# Nanobody variants against the bacterial regulatory protein RecX

Target, RecX: MWRKRNVSDKTSERFVKDAERSRERTMNRAIKLLAAKPRSVAELRERLLEKLWTNEEIVDAVVEKLKEYKYLDDEQFARDTAISKLRQKPQGKRRLQLAMSQKKLDRETVENAIASAYEKHPESELIDTAIEKRIRIKGKPETREEEKKFFDHLMRLGFGYGLIKEKLDEIKRQSI

Starting nanobody, numbered sequentially along the chain: EVQLVESGGGLVQAGGSLRLSCVASGITLSGRILAWYRQPPGNERDWVATIDVTESYYADSVKGRFTVSRDNAKNTLYLQMNSLEPEDTATYYCWDLATRIWGQGTLVTVSS

Structure prediction before any mutation:
């Protein structure tokens, strides 16, 4: 059973006159939001608190119940999000880390999700996809200026310096 | 394959009662958040009732008249509808949050 903040609720963000009715409406809204798409705990909490007929105590109780029933799972949400981002766009670890840091998730949860995503889609394979596309559009880099632009492009996609240099060296060897 | 199959709809006079059933296959209903929705003719689908592990929740329009329940042994969700009104006329759907699967619906018509 959820711990209740009933008497001290006058110190809560908002007073709710009919707590039982508010709890029912809050649960119903939470279920509707989850029906539409998977959501992080923080996102669901924010969306529920947008409504004036509920408060932090009631929302937190609803959120904890949904976590207990396994309908909210930030670790699974983070893993699915990271994989979806890599499927949409080949990118390096630095760019994915930045994108994931904006999701209001625990640092450890994000780190584990990123590790799991690159286990399935190795960074070394994703960079090859990005390189093939770049070469198809711009041709192989042959001058120092072209090499710098090539390098900067892959850095912008979030790939590491060492991996990019390794790949550029491979391209230069094949030109001989 | 997961399926939800509603039954028990029909024509009933105002003031009457009806019990809807939703039988699940491919999933076990025990421990799940399940809901009833209804879609009145020409209108959007409205939430009716939800049952979680320990509690039930109702839309204001049906509170005190409708009761949601579950029989884990029969893998069946129920909606007991009492004191029916013409405004309760709709196709009723059961729904499972975890899979986001809907049943095909059962039509309830309440005549005045």
């Amino acid at each position: 059973m959820w711990r209740k903040r009933n008497v001290s609720d006058k110190t809560s963000e908002r007073f709710v006159k009919d707590a039982e009715r508010s709890r029912e409406r809050t649960m119903n809204r939470a279920i509707k939001l989850l029906a539409a798409k998977p959501r992080s705990v923080a996102e669901l909490r924010e969306r529920l608190l947008e409504k004036l007929w509920t408060n932090e105590e009631i929302v937190d109780a609803v959120v904890e119940k949904l976590k207990e029933y396994k309908y909210l799972d930030d670790e699974q949400f983070a893993r699915d999000t990271a994989i979806s981002k890599l499927r949409q766009k080949p990118q390096g670890k630095r760019r994915l880390q930045l994108a994931m840091s904006q999701k209001k998730l625990d640092r450890e949860t994000v780190e584990n999700a990123i590790a799991s995503a690159y286990e399935k889609h190795p960074e070394s394979e994703l960079i090859d996809t990005a390189i093939e596309k770049r070469i198809r559009i711009k041709g192989k880099p042959e001058t120092r200026e072209e090499e710098k632009k090539f390098f900067d492009h892959l850095m912008r996609l979030g790939f590491g310096y060492g991996l990019i240099k390794e790949k550029l060296d491979e391209i230069k060897r094949q030109s001989i | 394959e997961v399926q939800l199959v509603e039954s028990g709809g029909g024509l009933v006079q105002a003031g009457g009662s009806l019990r809807l059933s939703c039988v699940a296959s491919g999933i076990t209903l025990s421990g799940r958040i399940l809901a009833w929705y209804r879609q009145p003719p020409g209108n959007e689908r409205d939430w009716v009732a939800t049952i979680d592990v320990t509690e039930s929740y109702y839309a204001d329009s049906v509170k005190g008249r409708f009761t949601v329940s579950r029989d884990n042994a029969k893998n069946t969700l129920y909606l007991q509808m009492n004191s029916l009104e013409p405004e309760d006329t709709a196709t009723y759907y059961c729904w499972d949050l975890a899979t986001r699967i809907w049943g095909q619906g059962t039509l309830v018509t309440v005549s005045s």

All structures and effects on binding described here are computed, and none has been tested experimentally.

## L97F

Binder residue L97, in CDR3, rests against target I31, L34 and Y71. Introducing L97F is predicted to lower binding sharply, and the starting design remains the current lead. The variant cannot be placed reliably on the target. Phenylalanine keeps the hydrophobic character, so its larger, rigid ring may be a poor fit.

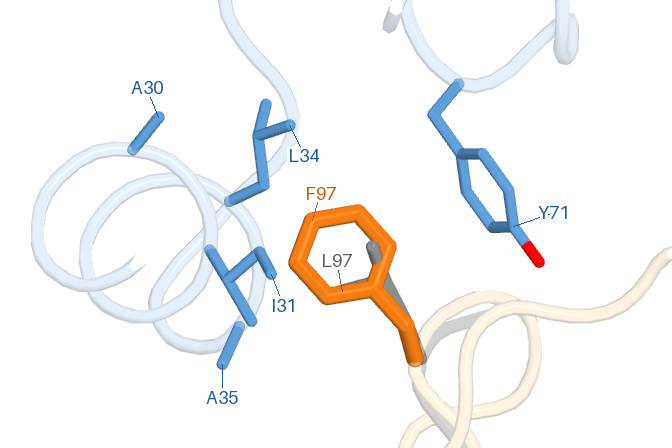
L97F overlaid on the earlier pose, with the old side chain gray, the new one orange, and target A30, I31, L34, A35 and Y71 blue. Throughout, dashed lines are the polar contacts of just the one model drawn; the text follows the consensus of the predictions, so the two can differ.

## V53L

V53, in the binder's CDR2, contacts target Y69. Under V53L, the modeled affinity hardly moves, and the mutation is not kept. Leucine meets the same tyrosine, and small shifts elsewhere, such as binder T50 reaching target I31, bring no net benefit. Valine apparently supplies enough nonpolar surface already.

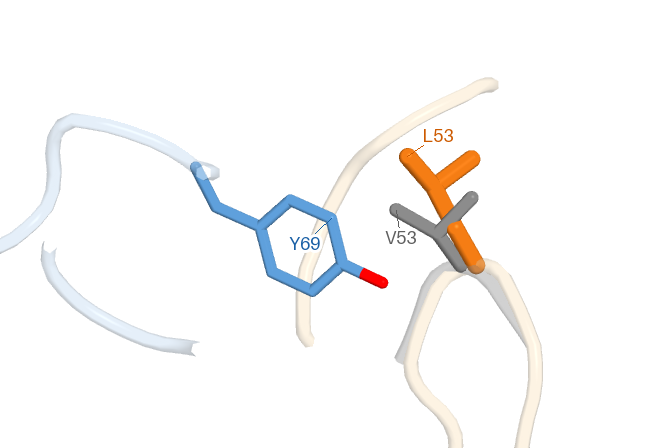
V53L beside target Y69.

## L97R

L97R puts a long, charged side chain where the binder's leucine meets target I31, L34 and Y71. Predicted binding is greatly diminished, and leucine stays. No dependable binding mode emerges, plausibly because arginine is too long for this nonpolar patch and its charge is costly to bury.

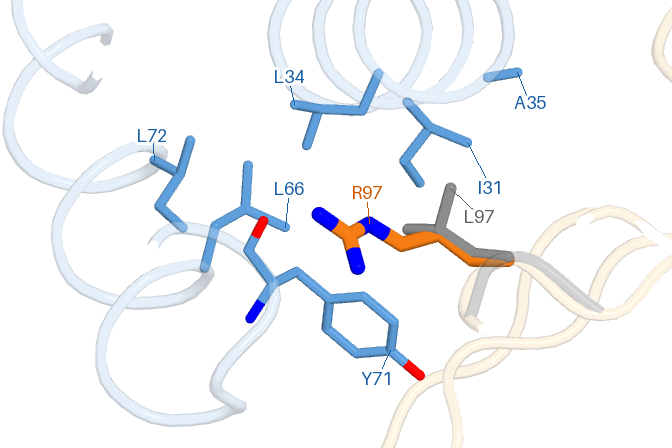
L97R overlaid on the earlier pose, near target I31, L34, A35, L66, Y71 and L72.

## Y58L

Binder Y58, in CDR2, only grazes target E24. In the models, Y58L looks neutral, and it is not adopted. Leucine is just as distant from the target, suggesting that this side chain contributes little to the interface.

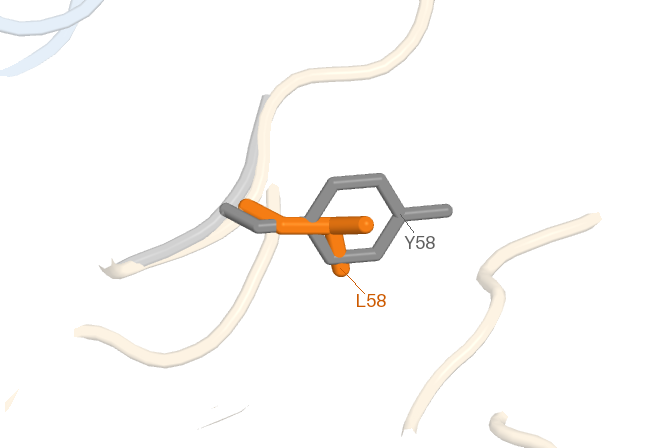
Y58L, with no target residue near enough to be drawn.

## I33A

I33, in the binder's CDR1, lies against target I31, Y69 and Y71 and forms a backbone hydrogen bond with Y71. Introducing I33A is expected to weaken binding severely, so isoleucine is retained. The modeled complex becomes uncertain. Alanine probably leaves a gap among these hydrophobic side chains, which could also loosen the hydrogen bond.

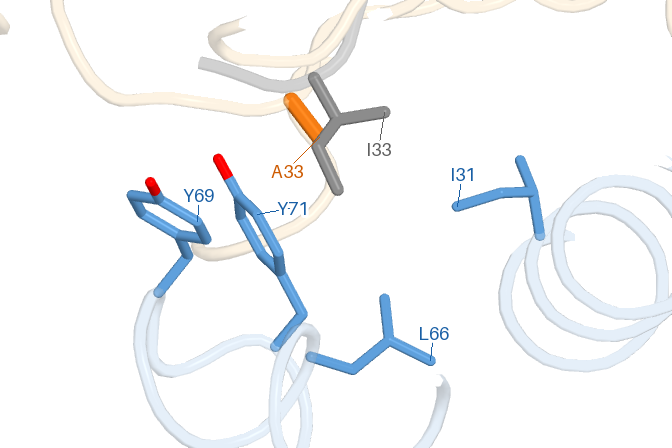
I33A among target I31, L66, Y69 and Y71.

## D52Q

Binder D52, in CDR2, forms a salt bridge with target K65 and contacts Y69. Under D52Q, the computed affinity moves downward, and the current lead stands. The variant has no well-defined position on the target. Neutral glutamine gives up the charge pairing and presumably offers too little in exchange.

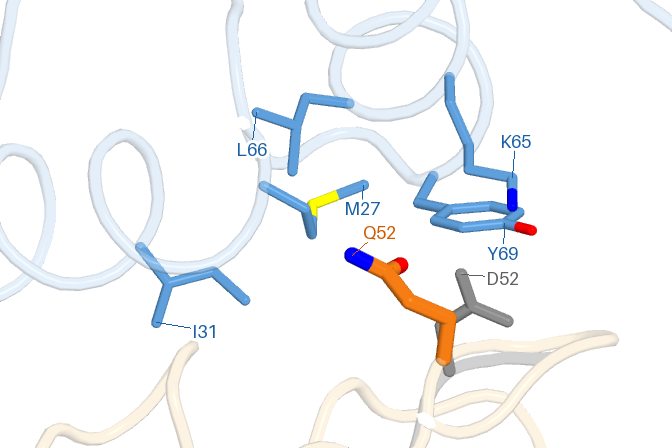
D52Q overlaid on the earlier pose, near target M27, I31, K65, L66 and Y69.

## A98K

A98, in the binder's CDR3, touches target Y71. With A98K, predicted binding is enhanced, and this variant becomes the current lead. Lysine still contacts only Y71. Its long aliphatic stem may cover more of the ring, but the contacts alone do not explain the gain.

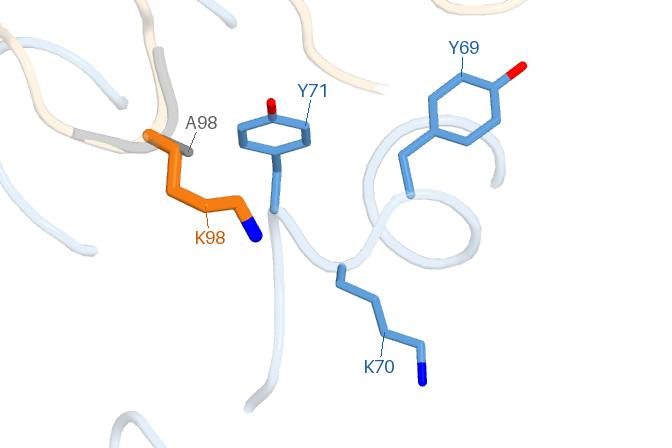
A98K beside target Y69, K70 and Y71.

## V53G

V53G removes the binder side chain that leans on target Y69. By prediction, the variant is a step backward from the A98K lead and is dropped. Glycine scarcely reaches Y69 and may make CDR2 more flexible. Since leucine is tolerated, the position seems to need some nonpolar bulk without demanding one exact shape.

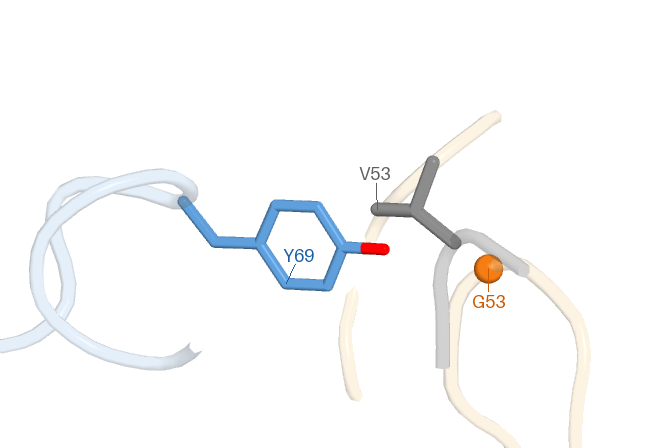
V53G beside target Y69.

## D52W

D52W places a large aromatic ring where the binder's aspartate pairs with target K65 and touches Y69. The mutation is predicted to raise binding, making A98K/D52W the current lead. The salt bridge is gone, but tryptophan spans target M27, K65, L66, Y69 and Y71. Binder K98 also gains a hydrogen bond to the backbone of target Y69. Broad burial against this largely nonpolar surface probably repays the lost charge in a way that glutamine cannot.

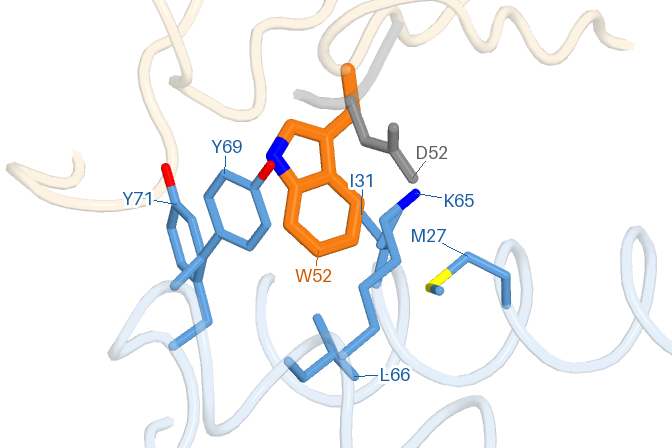
D52W among target M27, I31, K65, L66, Y69 and Y71.

## Y57I

In the current lead, CDR2 residue Y57 lies along a target helix at E24, M27 and N28. Under Y57I, the modeled affinity falls, so tyrosine stays. Isoleucine keeps E24 and N28 but misses M27, and binder W52 loses its contact with target Y71. The shorter, branched side chain seems unable to cover the helix as the ring does.

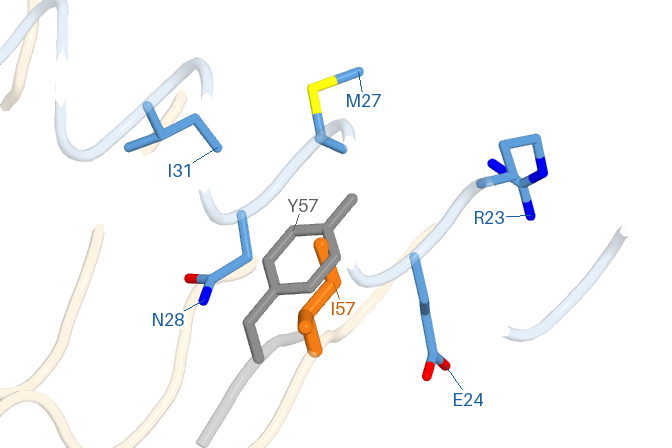
Y57I against target R23, E24, M27, N28 and I31.

## G31W

Binder G31, in CDR1, sits at the margin of target Y69 and Y71. With G31W, predicted binding is preserved at about the same level, and the current lead is unchanged. Tryptophan does settle against Y69, but added contact at this probably exposed edge appears to be worth little.

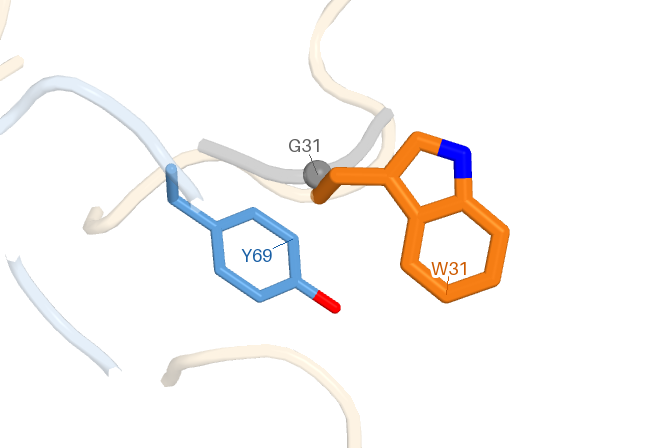
G31W beside target Y69.

## Y57N

Y57N substitutes a small polar side chain for the binder ring covering target E24, M27 and N28. The variant looks like a setback in the models and is not carried forward. Asparagine loses M27 and only brushes the other two residues. With both a polar and a nonpolar replacement falling short, the reach and flat face of tyrosine are the likely assets.

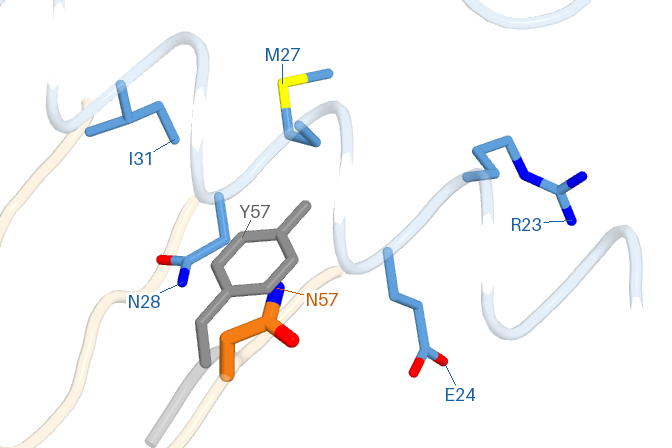
Y57N near target R23, E24, M27, N28 and I31.

## T50S

In the current lead, T50 of CDR2 contacts target I31. Introducing T50S is expected to lower binding, and threonine is kept. Serine retains the hydroxyl but makes only marginal contact with I31, which points to threonine's methyl group as the useful part.

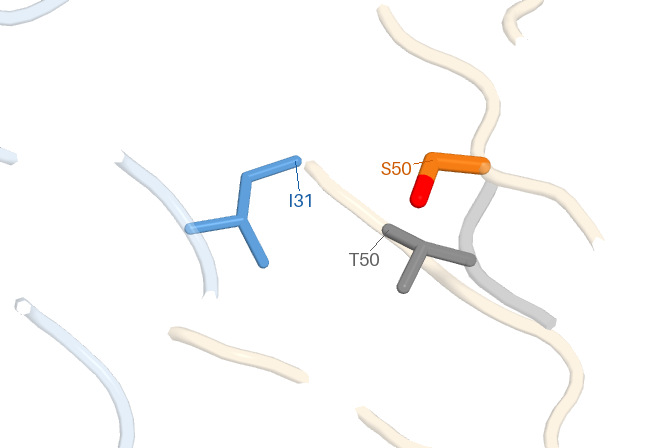
T50S beside target I31.

## L97Y

Binder L97 now nestles against target L34, A35 and Y71. Under L97Y, the computed affinity drops steeply, and the current lead is retained. The model yields no trustworthy arrangement of the two chains. As with phenylalanine, an aromatic ring may be too bulky here, and the added hydroxyl does not rescue it.

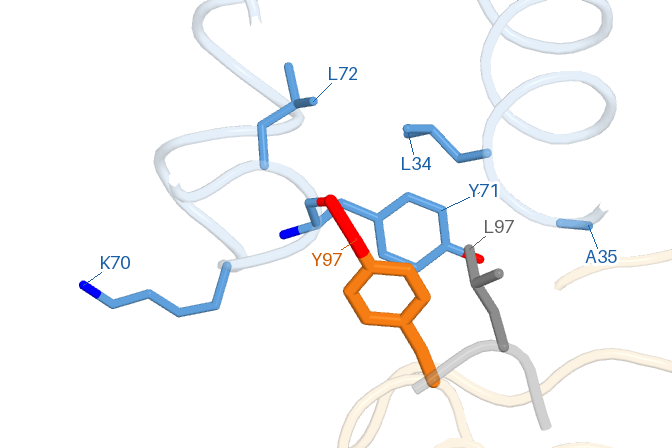
L97Y near target L34, A35, K70, Y71 and L72.

## L97S

L97S shortens the binder side chain facing target L34, A35 and Y71 and makes it polar. Predicted binding is strongly diminished, so the mutation is discarded. Placement on the target is again unreliable. Serine probably leaves the patch underfilled, and the substitutions at this position together suggest that both size and hydrophobicity matter.

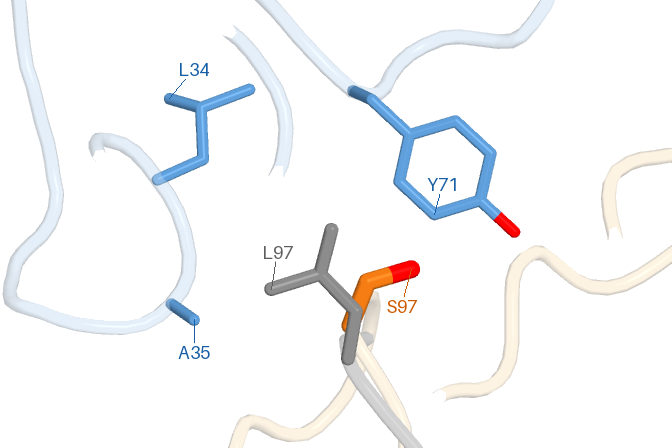
L97S near target L34, A35 and Y71.

## Final design and target preferences

The best design overall carries D52W/A98K. Its predicted binding is far better than that of the starting nanobody, although the interface is modeled with only moderate confidence.

Final sequence: EVQLVESGGGLVQAGGSLRLSCVASGITLSGRILAWYRQPPGNERDWVATIWVTESYYADSVKGRFTVSRDNAKNTLYLQMNSLEPEDTATYYCWDLKTRIWGQGTLVTVSS

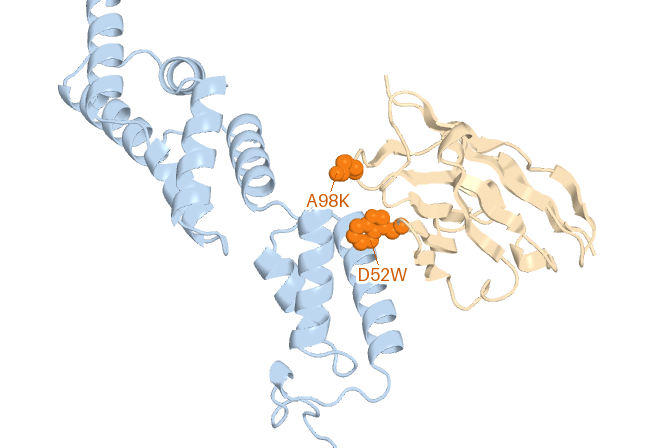
The final complex, with the target pale blue, the binder pale orange and the side chains that differ from the start as orange spheres.

The predictions favor close nonpolar coverage of target M27, I31, L34, A35, L66, Y69 and Y71. Binder I33 and L97 appear central, and both are best left as branched aliphatic residues. In CDR2, the models prefer tryptophan at 52, tyrosine at 57, threonine at 50 and valine or leucine at 53. Lysine is favored over alanine at 98, beside target Y71.

Polar contacts flank this core: binder E55 forms salt bridges with target R23 and K65, and binder R100 hydrogen-bonds to the backbone of target L34 and A35. Binder W47 and W95 add contacts along the same helix. None of these four positions is varied, so their importance is untested.

The substitutions tried at binder positions 31 and 58 make little predicted difference. The models argue against aromatic, charged or small polar residues at 97, against shrinking the side chains at 33, 50, 53 or 57, and against giving up the salt bridge at 52 without extensive packing in return.